Client: The target is the ribonuclease VapC from an Armatimonadota bacterium: MSQNEFILDSYAMLVFLQKEPGYGRVEALLKRAMSGEVKLHISAINMAEVQYYVIRRGRDAAKILAALEALPFRVESADSYIPAAVELKAKYGIPLPDCFAAAVAQDLKCPLVTGDREFRKLGEAVTVEWLR

The starting binder is a nanobody, numbered sequentially along its chain: QVQLQESGGGLVQAGGSLRLSCAASGTLPSNSVMGWYRQAPGKEREFVAAIAWNGKAAYADSVKGRFTISRDNAKNTVYLQMNSLKPEDTAVYYCAVWRLRFSTGGFEEYWGQGTQVTVSS

Backbone model:
């Protein structure tokens, strides 16, 4: 069971970076992680989505990418989650990057923090903390 | 407020080496990044290298393999070891510290005054 661990997906990270509704919760989690109170995880696949967004927007990409690297995340390797992500994709039909976030959440038994409505399709397979 | 003091610039022959240092005043948050930018005459300021507090470093393609960034968290100091210098490395080198701003988005950032590096042929 999760005690003070959370999984963030690309939705949550982009909400924080763009200061969109829900950013306050992500900000609070990041502050608690900086102090060591909680552990934050993100799939390498979802981190790649955030990095793609940053590079595509162009402005100061190297600066933003370095700042993301400084954030207190455990980046979960994609390789070990491929079988679980594929099974989730086959069963629920959500986008594959979302399946990696869900697979990490299932494995670590901790809440997935997101506002991406695709995760509704998972029902009780993953505990979701909704940003909206 | 964070104030940045660069040192170590100068004139060097092509193929030579220089080591830049930059000390930051005050206490930096653990999510801060320290790094270097450079600006040659008539060009825009460009990224050179950055290092997170946990030691993870990033480099511009033009300097990979020749430059090494490091930091001493106890001294709030960042270093740039520049080897195999080329005339195109000639620029004013600026130390910078930045982090993602939690309350308003964007960056909290601080810049040094710059130190001149000149590489002669």
């Amino acid at each position: 069971m999760s005690q003070n661990e959370f999984i963030l997906d690309s939705y949550a990270m982009l909400v924080f970076l763009q200061k969109e509704p829900g950013y306050g919760r992500v900000e609070a989690l990041l502050k608690r992680a900086m102090s060591g109170e909680v552990k934050l995880h993100i799939s390498a696949i979802n981190m790649a989505e955030v990095q793609y967004y940053v590079i595509r927007r162009g402005r100061d990409a190297a600066k933003i990418l370095a700042a993301l690297e400084a954030l207190p995340f455990r980046v979960e390797s994609a390789d070990s989650y491929i079988p679980a992500a594929v099974e989730l994709k086959a069963k629920y039909g959500i986008p594959l990057p979302d399946c990696f976030a869900a697979a990490v959440a299932q494995d670590l038994k901790c809440p997935l923090v997101t506002g991406d409505r695709e995760f509704r399709k998972l029902g009780e397979a993953v505990t979701v903390e909704w940003l909206r | 407020q964070v104030q940045l003091q660069e040192s170590g610039g100068g004139l060097v022959q092509a193929g030579g080496s220089l080591r830049l240092s930059c000390a930051a005043s005050g206490t930096l948050p653990s999510n801060s990044v320290m790094g270097w930018y450079r600006q040659a005459p008539g060009k825009e300021r460009e990224f050179v290298a950055a290092i997170a507090w946990n030691g993870k470093a990033a480099y511009a393609d033009s300097v990979k393999g020749r430059f090494t960034i490091s930091r001493d968290n106890a001294k709030n100091t960042v270093y740039l070891q520049m080897n195999s210098l080329k005339p195109e490395d000639t620029a004013v080198y600026y130390c910078a510290v930045w982090r993602l701003r939690f309350s308003t988005g964007g960056f909290e950032e601080y810049w040094g005054q710059g130190t001149q590096v000149t590489v002669s042929s």

Where do they meet?

Consultant: On a mostly helical surface of the target. The nanobody's CDR3 covers the target's Phe16, Leu17, Glu27, Lys31, Met34, Lys63, Ile64 and Ala67. CDR1 reaches Met34 and Ala66, CDR2 meets Glu69 and Ala70, and framework Phe47 rests on Ala62. Structures and outcomes here are computed, not measured, with each effect judged by comparing predicted interfaces.

Client: Each candidate is built on the incumbent, the best design so far, and all replacements are in the nanobody. What does phenylalanine 107 to lysine do in CDR3?

Consultant: It makes a far poorer predicted binder. Phe107 lies against the target's Lys63 and Ile64, whereas the lysine candidate has no reliable placement. Trading a hydrophobic ring for a positive charge beside another lysine is probably unfavorable.

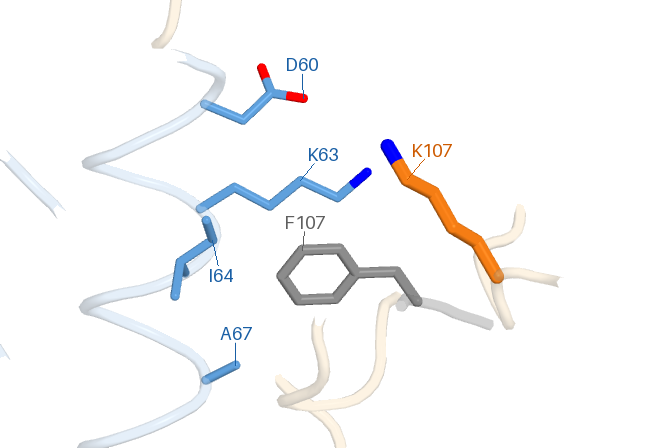
Lysine at 107, overlaid on the earlier pose near the target's Asp60, Lys63, Ile64 and Ala67, with the old side chain gray, the new one orange and target residues blue. The close-ups each come from a single predicted structure, whose polar contacts are dashed; a bond that most other predictions lack is treated as absent in the text.

Client: What about serine 30 to glycine in CDR1, with leucine 100 to lysine and glycine 105 to leucine in CDR3?

Consultant: That is a much poorer predicted binder, and its position on the target is uncertain. Ser30 and Gly105 only graze the surface, while Leu100 sits against the target's Leu17, Ala67 and Leu71. A charge in that greasy patch is my main suspect, but the three effects cannot be separated.

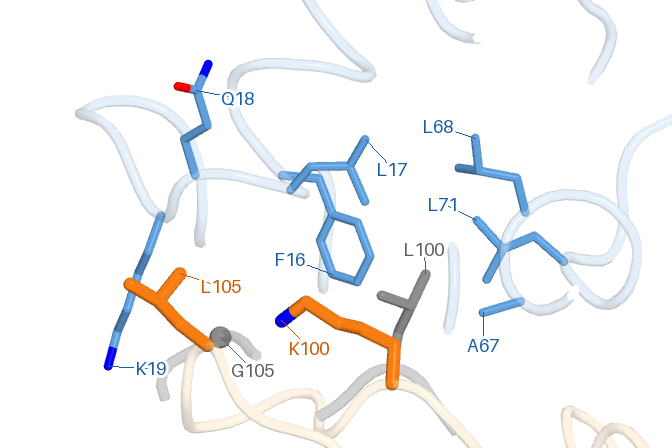
Leucine 100 to lysine and glycine 105 to leucine, near the target's Leu17, Lys19, Ala67 and Leu71.

Client: And glycine 105 to proline alone?

Consultant: This gives a better predicted binder, and it becomes the incumbent. Glycine hardly reaches the target's Lys19, but proline rests against it. The nanobody also gains hydrogen bonds from its Arg101 backbone to Lys19 and from Ser103 to the target's Glu27. Replacing flexible glycine may both fill a gap and steady the loop.

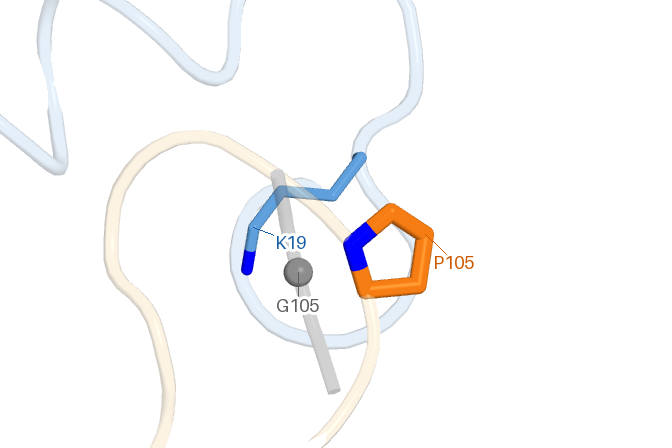
Glycine 105 to proline, beside the target's Lys19.

Client: How does leucine 100 to isoleucine compare?

Consultant: It is about equally good as a predicted binder, so leucine stays. Both touch the target's Leu17 and Ala67, and isoleucine adds Phe16 without a clear benefit. This patch seems to accept either shape of branched hydrocarbon.

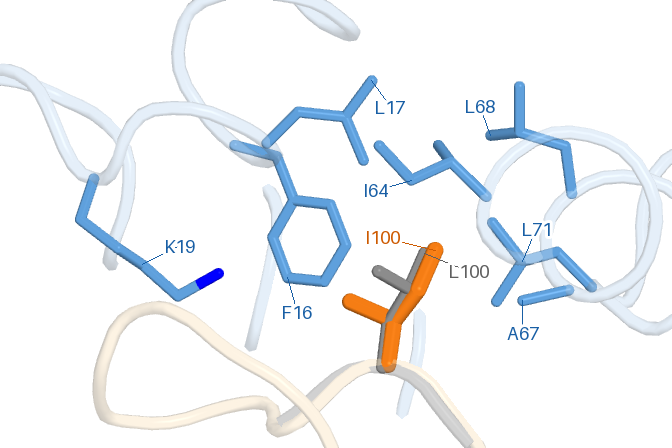
Leucine 100 to isoleucine, among the target's Phe16, Leu17, Ala67 and Leu71.

Client: Suppose we change phenylalanine 107 to serine.

Consultant: The result is a far poorer predicted binder, with no dependable pose. Serine is small and polar, so it presumably cannot cover the target's Ile64 and the carbon stretch of Lys63 as the ring does. Since serine is neutral, charge repulsion cannot be the whole story here.

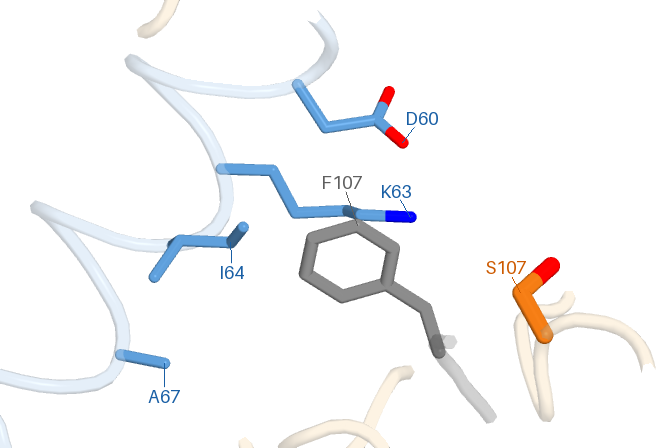
Phenylalanine 107 to serine, near the target's Lys63 and Ile64.

Client: What happens with tryptophan 98 to phenylalanine, also in CDR3?

Consultant: We get a much poorer predicted binder. Tryptophan both leans on the target's Lys63 and hydrogen bonds to its backbone. Phenylalanine keeps the packing but has no ring NH to donate that bond, and the nanobody's Ser103 loses its bond to Glu27 too. An aromatic ring alone appears insufficient.

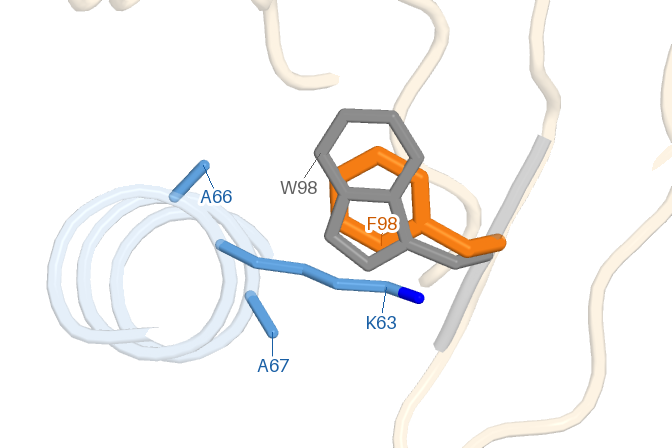
Tryptophan 98 to phenylalanine, by the target's Lys63, Ala66 and Ala67.

Client: And proline 105 to isoleucine?

Consultant: As a predicted binder it is roughly level with the incumbent, which keeps its proline. Isoleucine retains the contact with the target's Lys19 and adds Gln18, while the nanobody's Phe102 picks up Leu71. That suggests a nonpolar side chain against Lys19 is useful, and proline's ring is not essential.

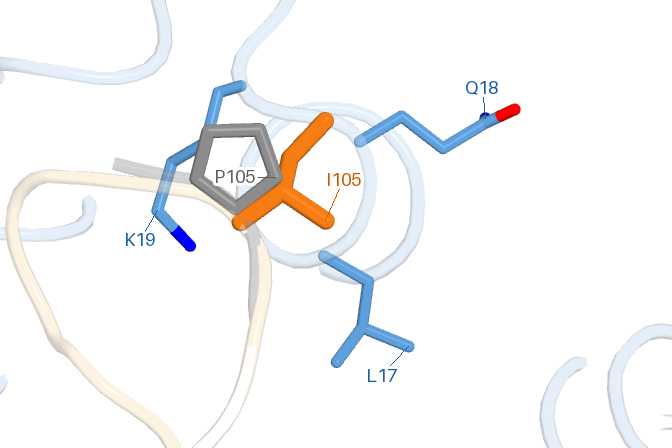
Proline 105 to isoleucine, alongside the target's Leu17, Gln18 and Lys19.

Client: In CDR1, what does valine 33 to leucine give?

Consultant: A far poorer predicted binder. Valine sits against the target's Ala66, and with leucine no convincing complex emerges. Alanine lets a partner come very close to its helix, so I infer there is little room for a longer side chain, even a chemically similar one.

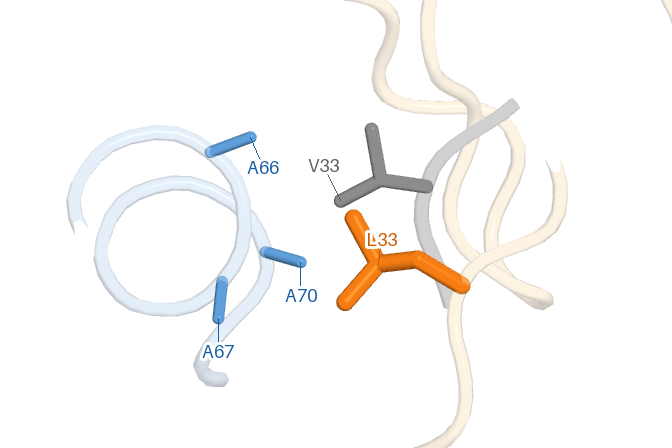
Valine 33 to leucine, facing the target's Ala66, Ala67 and Ala70.

Client: How about serine 30 to tryptophan?

Consultant: That candidate is a poorer predicted binder. Serine has no persistent contact in the incumbent, and tryptophan reaches the target's Met34. However, the bond from the nanobody's Ser103 to Glu27 disappears. Bulk at this edge may disturb how CDR3 sits, at a cost the new contact does not repay.

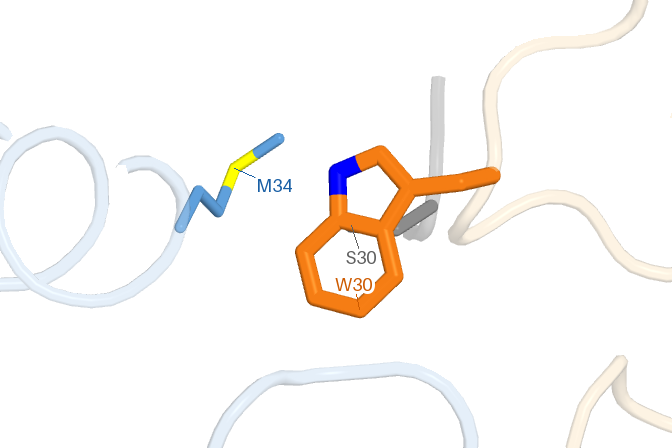
Serine 30 to tryptophan, near the target's Met34.

Client: What of phenylalanine 107 to arginine?

Consultant: Arginine makes it a much poorer predicted binder. The packing on the target's Lys63 and Ile64 goes, and arginine finds no lasting partner. The nanobody's Val33 and Leu100 gain hydrophobic contacts, but Arg101 and Pro105 let go of Lys19, and the Ser103 backbone loses its bond to the target's Tyr23. The ring seems to support the seating of the whole loop.

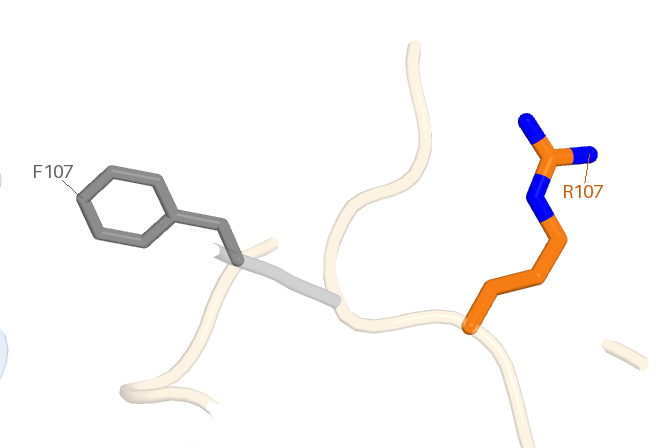
Phenylalanine 107 to arginine, with the old binder laid onto the new pose.

Client: In CDR2, how does lysine 56 to tyrosine fare?

Consultant: It is neither a better nor a poorer predicted binder to any clear degree, so lysine remains. Both lie against the target's Glu69, but only lysine forms a salt bridge. Either that charge pair contributes little, as is common for exposed ones, or the ring's packing compensates.

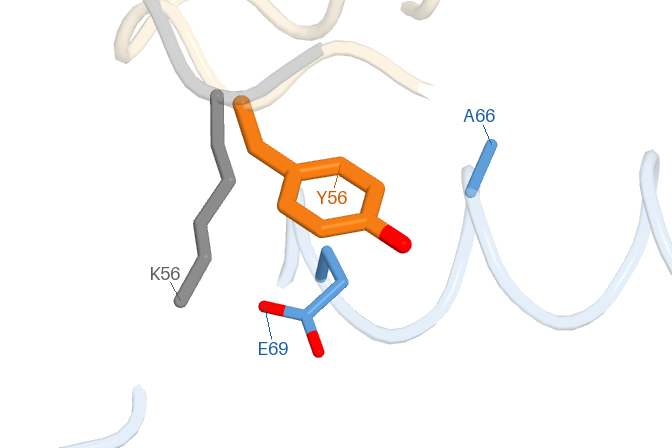
Lysine 56 to tyrosine, next to the target's Ala66 and Glu69.

Client: And phenylalanine 107 to tyrosine?

Consultant: The predicted binder is poorer, though the drop is smaller than with lysine, serine or arginine. Tyrosine still touches the target's Lys63 but loses Ile64. The nanobody's Arg101 also loses its backbone bond to Lys19, while Phe102 gains Leu71. The hydroxyl probably keeps the ring from settling on the nonpolar surface.

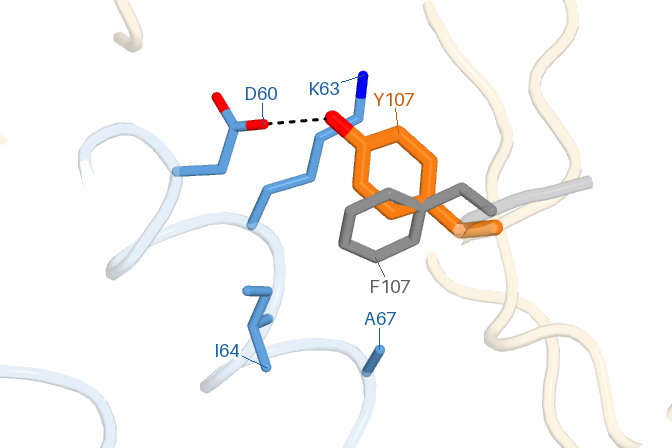
Phenylalanine 107 to tyrosine, near the target's Asp60, Lys63, Ile64 and Ala67.

Client: Take three CDR3 replacements together: leucine 100 to glutamate, phenylalanine 102 to threonine and glutamate 109 to lysine.

Consultant: They produce a far poorer predicted binder that cannot be placed with confidence. In the incumbent, Leu100 covers the target's Leu17 and Ala67, Phe102 spans Phe16, Glu27, Leu30, Lys31 and Met34, and Glu109 pairs with Lys63. The candidate makes two hydrophobic contacts polar and turns an attractive charge into a repulsive one. Any of these could be responsible.

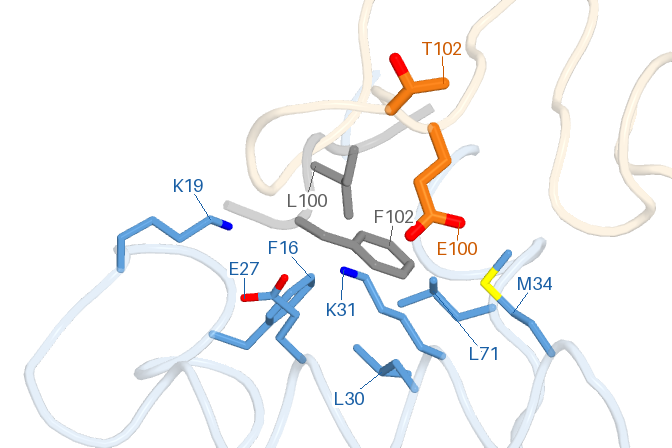
Leucine 100 to glutamate and phenylalanine 102 to threonine, overlaid on the earlier pose near the target's Phe16, Leu30, Met34 and Leu71.

Client: What about serine 32 to asparagine in CDR1, with serine 103 to isoleucine and glutamate 109 to leucine?

Consultant: This is also a much poorer predicted binder, without a trustworthy pose. Ser32 only brushes the target's Ala70, but Ser103 bonds to Tyr23 and Glu27, and Glu109 holds the salt bridge to Lys63. Isoleucine lacks the hydroxyl and leucine lacks the charge, so lost polar pairings are a plausible cause, though no single replacement can be blamed.

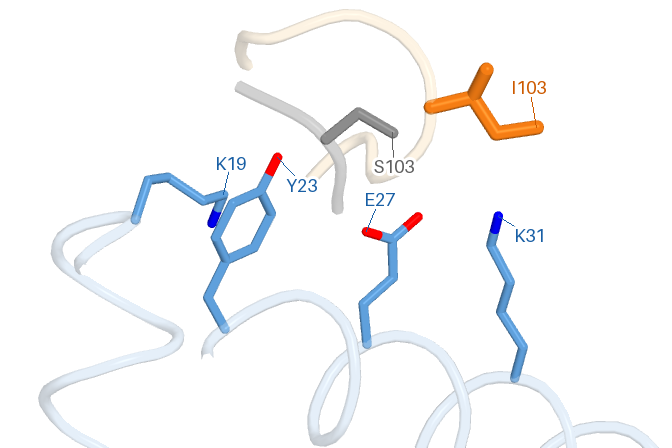
Serine 103 to isoleucine, overlaid on the earlier pose by the target's Lys19, Tyr23, Glu27 and Lys31.

Client: What does alanine 52 to threonine do in CDR2?

Consultant: It yields a better predicted binder and takes over as the incumbent. Alanine touches only the target's Ala70, while threonine reaches Glu69 as well. The modestly larger side chain seems to fill spare room against the end of that helix.

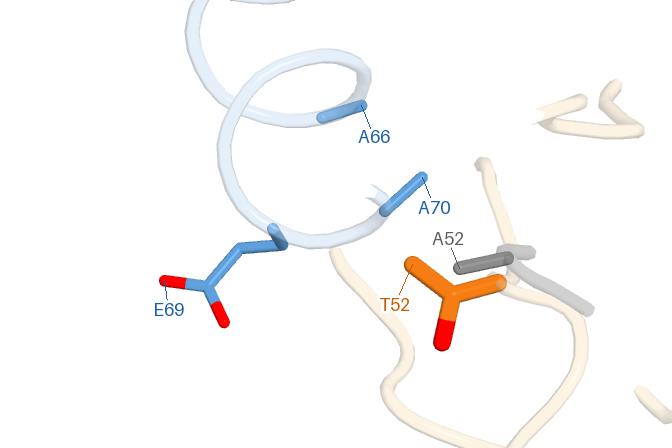
Alanine 52 to threonine, against the target's Ala66, Glu69 and Ala70.

Client: And serine 30 to glycine, asparagine 54 to arginine in CDR2, and phenylalanine 102 to leucine?

Consultant: Together they make a better predicted binder, and all are carried forward. Asn54 has no stable contact, whereas arginine forms a salt bridge with the target's Glu69 and hydrogen bonds to the backbone of Glu69, Leu71 and Phe73. Exposed carbonyls at a helix end suit its positive charge. The nanobody's Lys56 gives up its own bridge, while Asn31 and Trp53 gain bonds to the Ala70 backbone. Leu102 keeps Phe16, Leu30, Lys31 and Met34 but drops Glu27 and Leu71, and Gly30 loses serine's faint contacts. Arginine is the likeliest contributor, but its effect is not isolated.

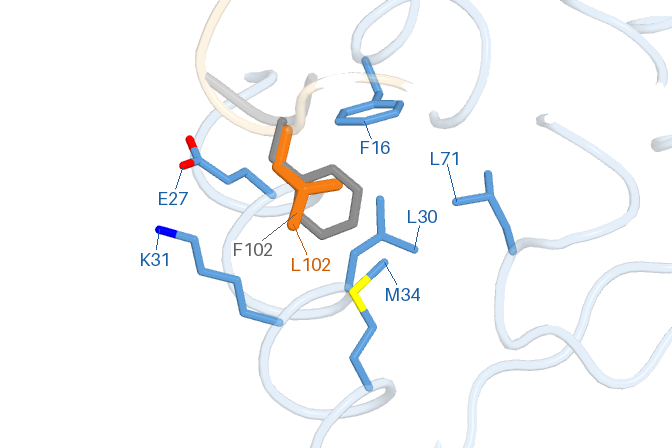
Phenylalanine 102 to leucine, among the target's Phe16, Glu27, Leu30, Lys31, Met34 and Leu71.

Client: Which design is best overall?

Consultant: That incumbent, with Gly30, Thr52, Arg54, Leu102 and Pro105. It is a far better predicted binder than the start, with a confidently modelled interface: QVQLQESGGGLVQAGGSLRLSCAASGTLPGNSVMGWYRQAPGKEREFVAAITWRGKAAYADSVKGRFTISRDNAKNTVYLQMNSLKPEDTAVYYCAVWRLRLSTPGFEEYWGQGTQVTVSS

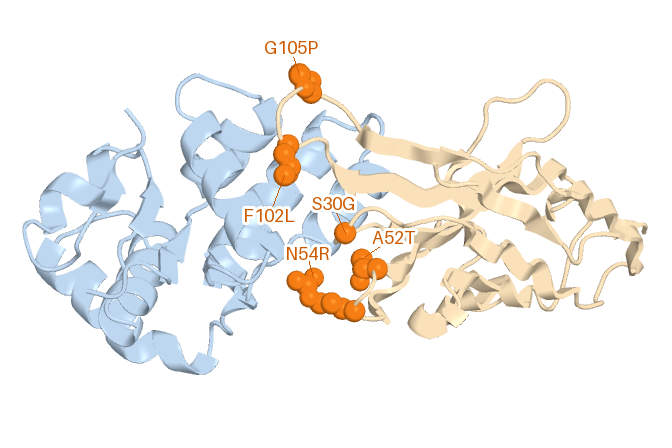
The final complex, with the target pale blue, the nanobody pale orange and the side chains that differ from the start as orange spheres.

Client: So what does this target want from a binder?

Consultant: The predictions favor a hydrophobic CDR3 held by specific polar contacts. Around the target's Lys63, they favor Phe107, which also covers Ile64, and Trp98 with its backbone bond. Leucine or isoleucine at 100 suits the target's Leu17 and Ala67, a sizeable nonpolar residue at 102 suits Phe16, Leu30 and Met34, and proline or isoleucine at 105 suits Lys19. Ser103 and Glu109 look worth keeping for Glu27 and Lys63, although the evidence comes from combined replacements.

In CDR2, the predictions favor threonine at 52 and, less certainly, arginine at 54, facing the target's Glu69 and the backbone beyond it. Position 56 is more forgiving. They count against charged or polar groups at 107, losing the hydrogen bond donor at 98, lengthening Val33 and adding bulk at 30.